Reading a nanobody interface against ribonuclease VapC

The target is ribonuclease VapC from Verrucomicrobiota, possibly just one domain of the protein. The binding site is a patch of helices and adjoining loops, where prolines, leucines and aromatic rings lie among charged side chains.

Target sequence: MILDTCALLWLPSGDPRLTPQARERLAAERTVSFCAISAFEIALKVRDRKLELPLPPARWVRAMVDHYGLTEIPLDAELCAAAAALPPYHRDPADRFIIAAAQRLRLPVVTVDQRFAAYGVELVH

Starting nanobody, 121 residues: QVQLVESGGGLVQAGGSLRLSCAASGFTGTILAMAWYRQAPGKEREWVAAIDVLFDSTRYADSVKGRFTISRDNAKNTVYLQMNSLKPEDTAVYYCNVMERRRSGRWGNYWGQGTQVTVSA

The predicted pose of the binder on its target:
């Protein structure tokens, strides 16, 4: 199961948008993953003062990985090319990397963004 | 076996206070987060408050902000809900929820059986 950037941020904040149903589904999974592009998106939001974190972004992500036991999905050339080749139903570059990762790995995505479903990705919310 | 036991519910007059406790036992790994939910008769279960263990970040539903405080005791694996300035609208069964990262690396999500809170006018 792959967390989108919002779901990753909701974990430590206790945000109820990560619903009881989503938490039950996460508990049933062998692995909980995030795409490395989410770290880039978070770092940009912190730089632009659109997000406050208790640690610098790289340190915050490492703390999340260690505490929650998250698996990082790296950006490689094939993933980047796949993200660029996606149909234009969703234009956000960061989300396109997450969609491409979910398609490659055949994993559901924890997201409230219904546009992910247009790519045949299972949504958990 | 993981067990969550809520206590501290009861009958109280409007404006009064109660302190709920949830004692958690049988975990094999690290507690990730703890939360309180409530359910009034004929209504859906609603989120009340949560605390994340990593940063001790707390959040509250708008309906309880300023009146309720979530806290935890690491030594006892216990989460609390201090409820002040209680209103009849707070009448519900209150449920404890705990998330764990098990030693296997998988997550666990657990619910208590609930404790009744009744607030009379």
């Amino acid at each position: 199961m792959i967390l989108d950037t919002c779901a990753l941020l909701w974990l430590p904040s206790g945000d109820p948008r990560l619903t009881p149903q989503a938490r039950e589904r996460l508990a049933a999974e062998r692995t909980v993953s995030f795409c490395a592009i989410s770290a880039f998106e978070i770092a940009l939001k912190v730089r632009d003062r659109k997000l406050e974190l208790p640690l610098p972004p790289a340190r915050w992500v490492r703390a999340m990985v260690d505490h929650y036991g998250l698996t990082e999905i790296p950006l490689d050339a094939e993933l980047c090319a796949a993200a660029a080749a996606l149909p234009p139903y969703h234009r956000d570059p960061a989300d396109r990397f997450i969609i491409a990762a979910a398609q490659r790995l055949r994993l559901p995505v924890v997201t409230v963004d219904q546009r992910f479903a247009a790519y045949g990705v299972e949504l958990v919310h | 076996q993981v067990q969550l036991v809520e206590s501290g519910g009861g009958l109280v007059q409007a404006g009064g206070s109660l302190r709920l406790s949830c004692a958690a036992s049988g975990f094999t790994g690290t507690i990730l987060a703890m939360a309180w939910y409530r359910q009034a008769p004929g209504k859906e279960r609603e989120w009340v408050a949560a605390i994340d263990v990593l940063f001790d970040s707390t959040r509250y539903a708008d309906s309880v902000k300023g009146r309720f405080t979530i806290s935890r005791d690491n030594a006892k694996n216990t989460v609390y809900l201090q409820m002040n300035s209680l209103k009849p609208e707070d009448t519900a069964v209150y449920y404890c929820n705990v998330m764990e990262r098990r030693r296997s690396g998988r997550w666990g999500n657990y619910w208590g059986q609930g404790t009744q809170v009744t607030v009379s006018a």

Both chains are numbered sequentially, without an antibody numbering scheme. All structures and outcomes here come from computed predictions of the interface, not from measurement. Each candidate carries one swap in the binder and is compared with the reference, the best design so far, which begins as the starting nanobody.

The first candidate swaps M to Q at position 99 in CDR3, where methionine rests against target R23. It ranks worse. Glutamine hydrogen-bonds to R23, but binder N109 loses contact with that arginine. A polar bond apparently does not make up for methionine's nonpolar surface.

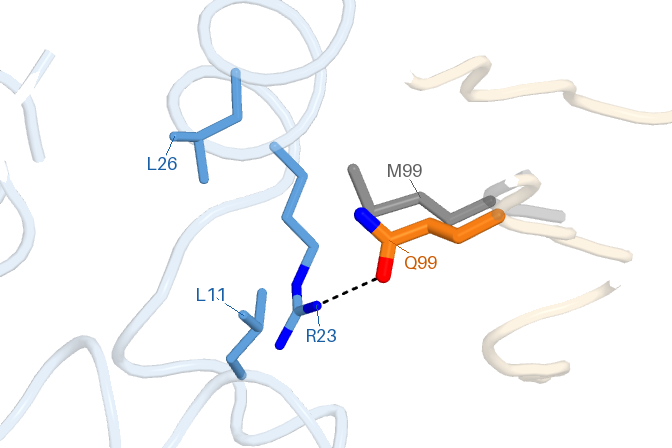
M to Q at position 99 near target L11, R23 and L26, with the old side chain gray, the new one orange and target residues blue. In every panel, a dashed line is a polar contact in that particular model; some don't hold up in repeat predictions, and the text doesn't count them.

Next comes W to L at position 107 in CDR3. Tryptophan touches target L11, L26, V32 and Y68 and hydrogen-bonds to the Y68 backbone. The ranking is essentially unchanged, so the reference stays. Leucine keeps only the Y68 contact, while binder R106 gains a bond to the backbone of target A28. The large ring may contribute less than its reach suggests.

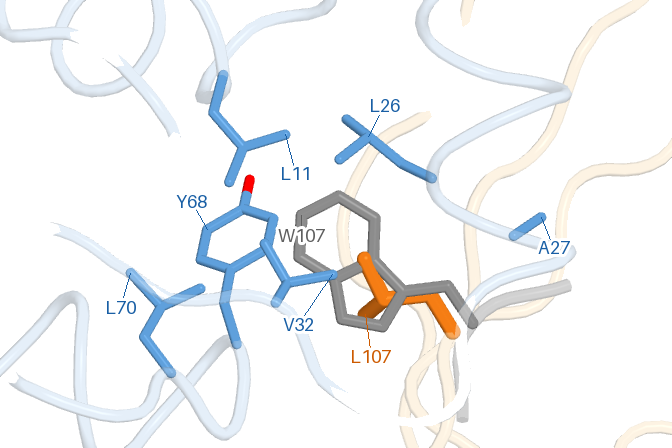
W to L at position 107, with target L11, L26, V32 and Y68.

In CDR2, A to M at position 50 replaces a small side chain lying against target G14. This is a poorer predicted binder. Methionine extends to target R23, but binder N109 loses R23 and binder W111 loses target P20. Despite some gains elsewhere, the extra bulk probably unsettles this side of the interface.

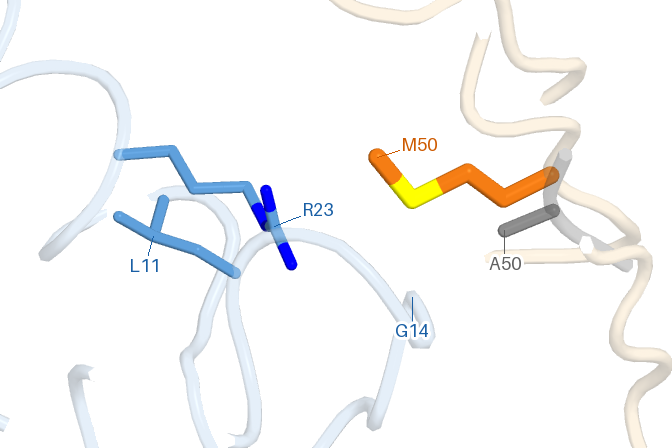
A to M at position 50, with target L11, G14 and R23.

Also in CDR2, F to L at position 55 removes a ring nestled among target P12, P54, L55 and W60. The candidate ranks far worse. Leucine retains target P54 and L55 but reaches neither P12 nor W60. This hydrophobic patch seems to need a broad ring to cover it.

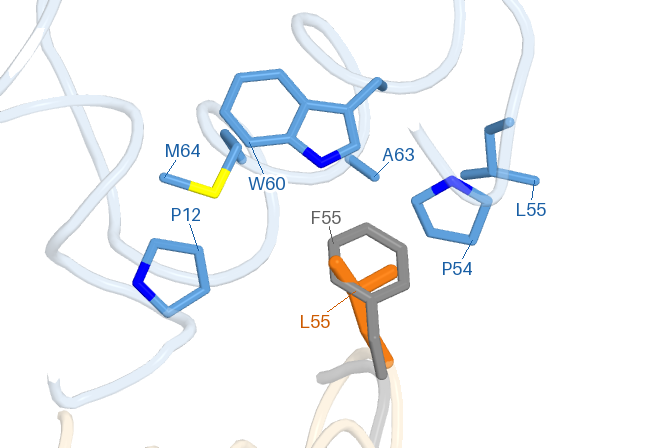
F to L at position 55, with target P12, P54, L55 and W60.

R to E at position 101 reverses a charge in CDR3. Arginine hydrogen-bonds to the backbone of target D66 and lies along Y68 and G69. The result is a far poorer predicted binder. Glutamate cannot be placed reliably, so there are no contacts to interpret. Plausibly, an acid is unwelcome beside backbone oxygens and the negative D66.

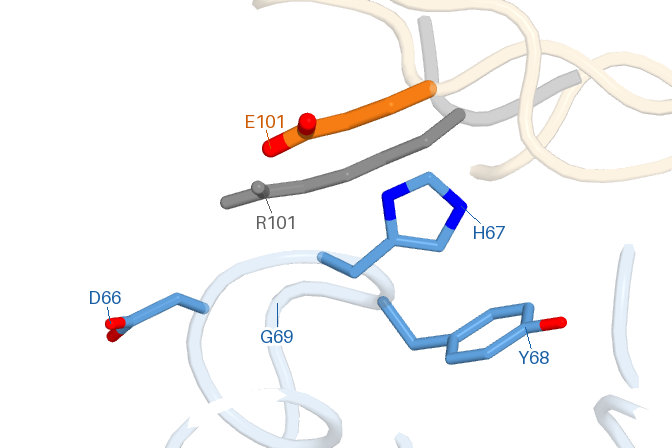
R to E at position 101, with target D66, H67, Y68 and G69.

R to Q at position 101 puts a neutral amide in place of the same arginine and its bond to target D66. This too ranks far worse. Glutamine only grazes target residues 66 to 69. Avoiding negative charge is therefore not enough, and arginine's reach and positive, hydrogen-donating tip likely matter.

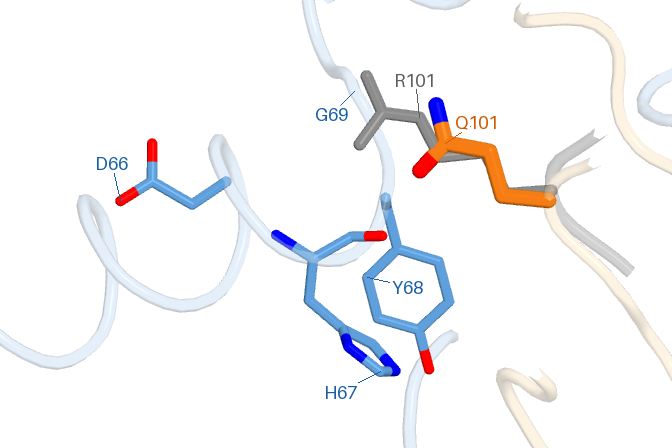
R to Q at position 101, with target D66, H67, Y68 and G69.

D to S at position 52 alters a CDR2 aspartate that touches target P12 and hydrogen-bonds to target Y68. It ranks better and becomes the reference. Serine bonds to the P12 backbone, and binder Y37 and N97 gain bonds to target R23. A small neutral hydroxyl probably costs less to bury here than a charged carboxylate.

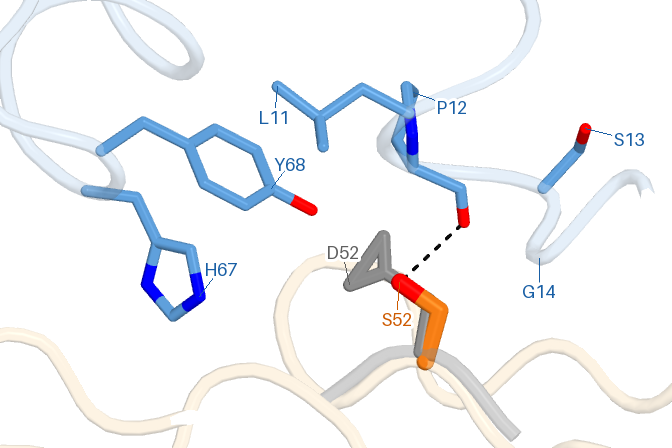
D to S at position 52, with target P12, S13, G14 and Y68.

With S52 carried forward, I to V at position 31 trims a CDR1 residue that just brushes target H67. The candidate ranks worse. Valine is equally peripheral, while binder A50 regains target G14 and binder R59 loses target S13. The contacts offer no clear explanation.

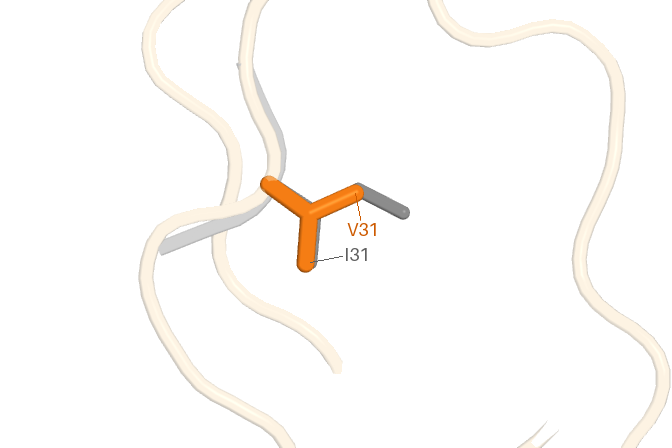
I to V at position 31, with no target residue near enough to draw.

W to L at position 107 is now tried alongside S52. Here tryptophan touches target L11, L26, A27, V32 and Y68, and still bonds to the Y68 backbone. The candidate is a better predicted binder and takes over as the reference. Leucine again meets only Y68, but binder L54 gains Y68 and binder F55 gains target A63 and M64. The smaller side chain may let CDR2 settle differently. A swap that was neutral in one background can help in another.

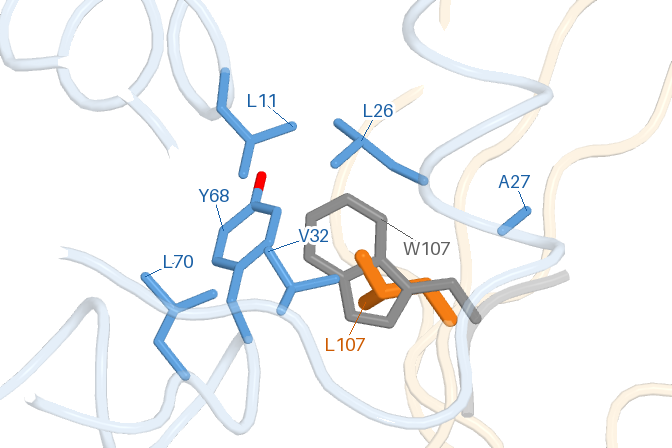
W to L at position 107, with target L11, L26, A27, V32 and Y68.

On the reference carrying S52 and L107, M to Q at position 99 replaces a methionine that now contacts both target L11 and R23. It ranks far worse. Glutamine makes only glancing contact with those residues and target Y68. Both tests suggest a preference for a nonpolar side chain, perhaps stronger once methionine covers L11 in tryptophan's absence.

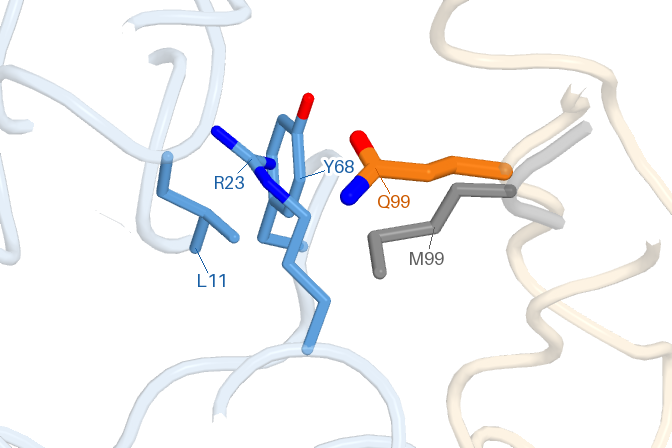
M to Q at position 99, with target L11, R23 and Y68.

In CDR1, L to I at position 32 reshapes a side chain resting on target H67 and Y68. Predicted binding is far poorer. Isoleucine keeps both partners, but binder L54 moves from Y68 to target A63 and M64, which binder F55 loses. Branching close to the backbone may disturb how the neighboring loop sits.

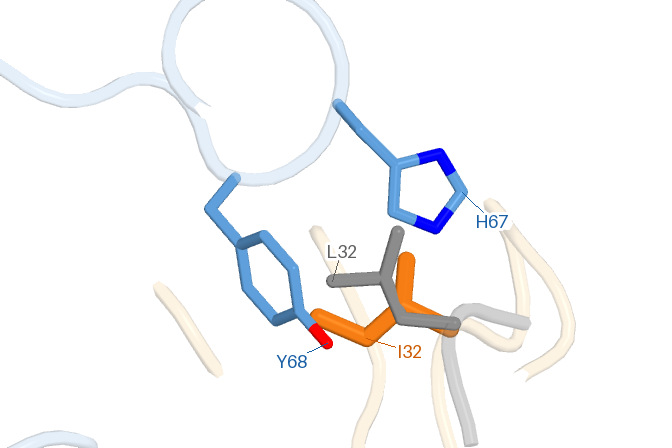
L to I at position 32, with target H67 and Y68.

L to V at position 32 sets a shorter side chain where leucine meets target H67 and Y68. This candidate ranks worse. Valine also keeps both contacts and brings the same shifts in binder L54 and F55. Since valine and isoleucine share that early branch, leucine's shape seems to matter beyond its hydrophobicity.

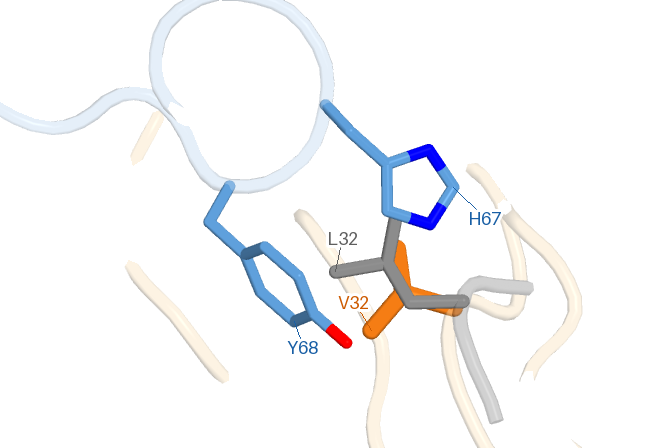
L to V at position 32, with target H67 and Y68.

L to D at position 54 brings a charge to a CDR2 leucine site that also lies against target H67 and Y68. It is a far poorer predicted binder. Aspartate hydrogen-bonds to H67 but gives up Y68. The bond probably cannot repay the lost nonpolar contact and the cost of pulling a charge out of water.

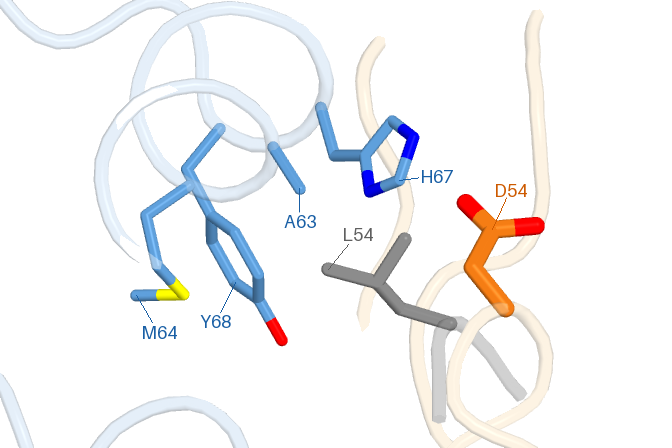
L to D at position 54, with target A63, M64, H67 and Y68.

A to L at position 33 enlarges a CDR1 residue that scarcely reaches target Y68. The candidate ranks better and is the new reference. Leucine contacts target G14, with no contacts lost elsewhere. It likely fills spare room beside the glycine, which has no side chain to obstruct it.

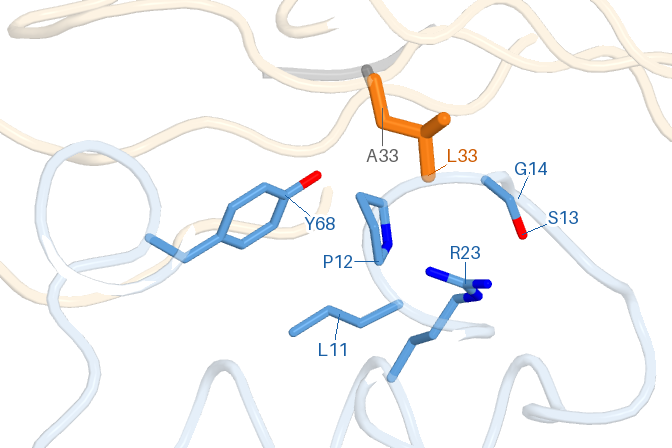
A to L at position 33, with target L11, P12, G14 and Y68.

With L33 retained, R to F at position 101 replaces an arginine that now bonds to the backbones of target D66 and H67 and leans on Y68. The candidate ranks worse. Phenylalanine lies against target H67, Y68 and G69 but cannot donate those hydrogen bonds. Its ring seems an incomplete substitute for them.

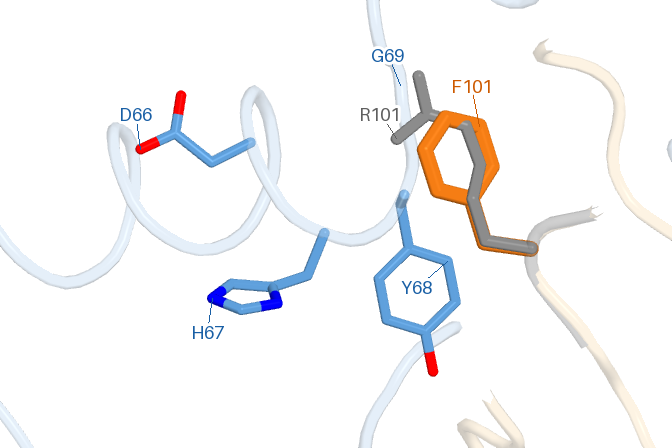
R to F at position 101, with target D66, H67, Y68 and G69.

L to I at position 54 exchanges the leucine beside target H67 and Y68 for its isomer. It ranks about level with the reference, which stays. Isoleucine preserves both contacts. Taken with the aspartate result, this suggests that nonpolar character matters more here than exact shape.

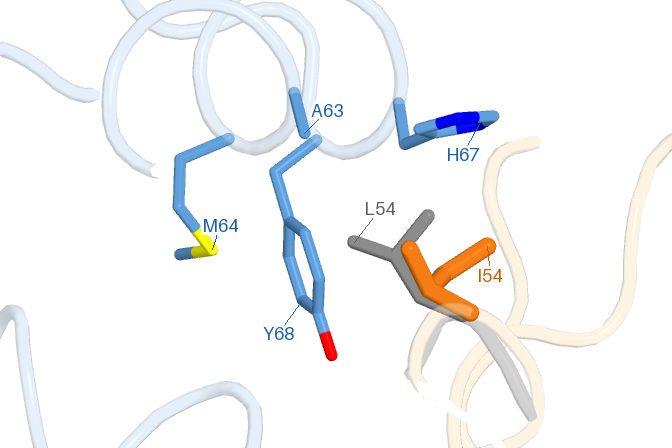
L to I at position 54, with target A63, M64, H67 and Y68.

The best design overall carries three swaps: D to S at position 52, W to L at position 107 and A to L at position 33. It ranks far better than the starting nanobody, and its interface is predicted with confidence.

Final sequence: QVQLVESGGGLVQAGGSLRLSCAASGFTGTILLMAWYRQAPGKEREWVAAISVLFDSTRYADSVKGRFTISRDNAKNTVYLQMNSLKPEDTAVYYCNVMERRRSGRLGNYWGQGTQVTVSA

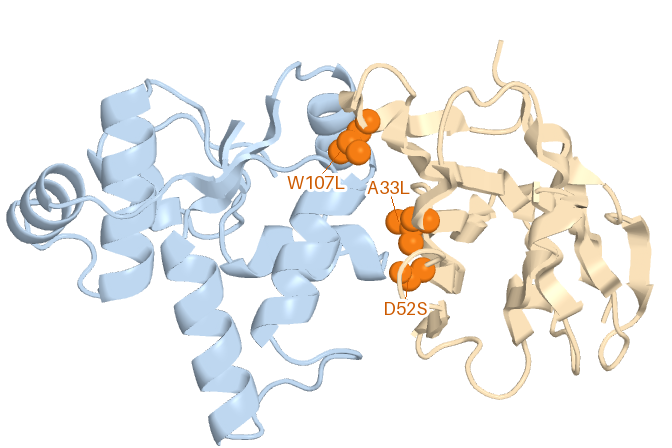
The final complex, with the target pale blue, the binder pale orange and the changed side chains as orange spheres.

The predictions favor a binder that covers this target's nonpolar surfaces and bonds to its exposed backbone. Around target H67 and Y68, they favor leucine at binder position 32, leucine or isoleucine at 54, and leucine at 107 once serine occupies 52. Binder F55 supplies a broad ring for the patch around target P12 and W60, M99 a nonpolar chain against target R23, and L33 fills space by target G14. The preferred polar anchors are binder S52, bonding to the backbone of target P12, and binder R101, bonding to those of target D66 and H67.

The predictions argue against acids at binder positions 52, 54 and 101, glutamine at 99 or 101, and phenylalanine at 101. They also disfavor isoleucine or valine at 32, valine at 31, methionine's bulk at 50, and shrinking the ring at 55 to leucine.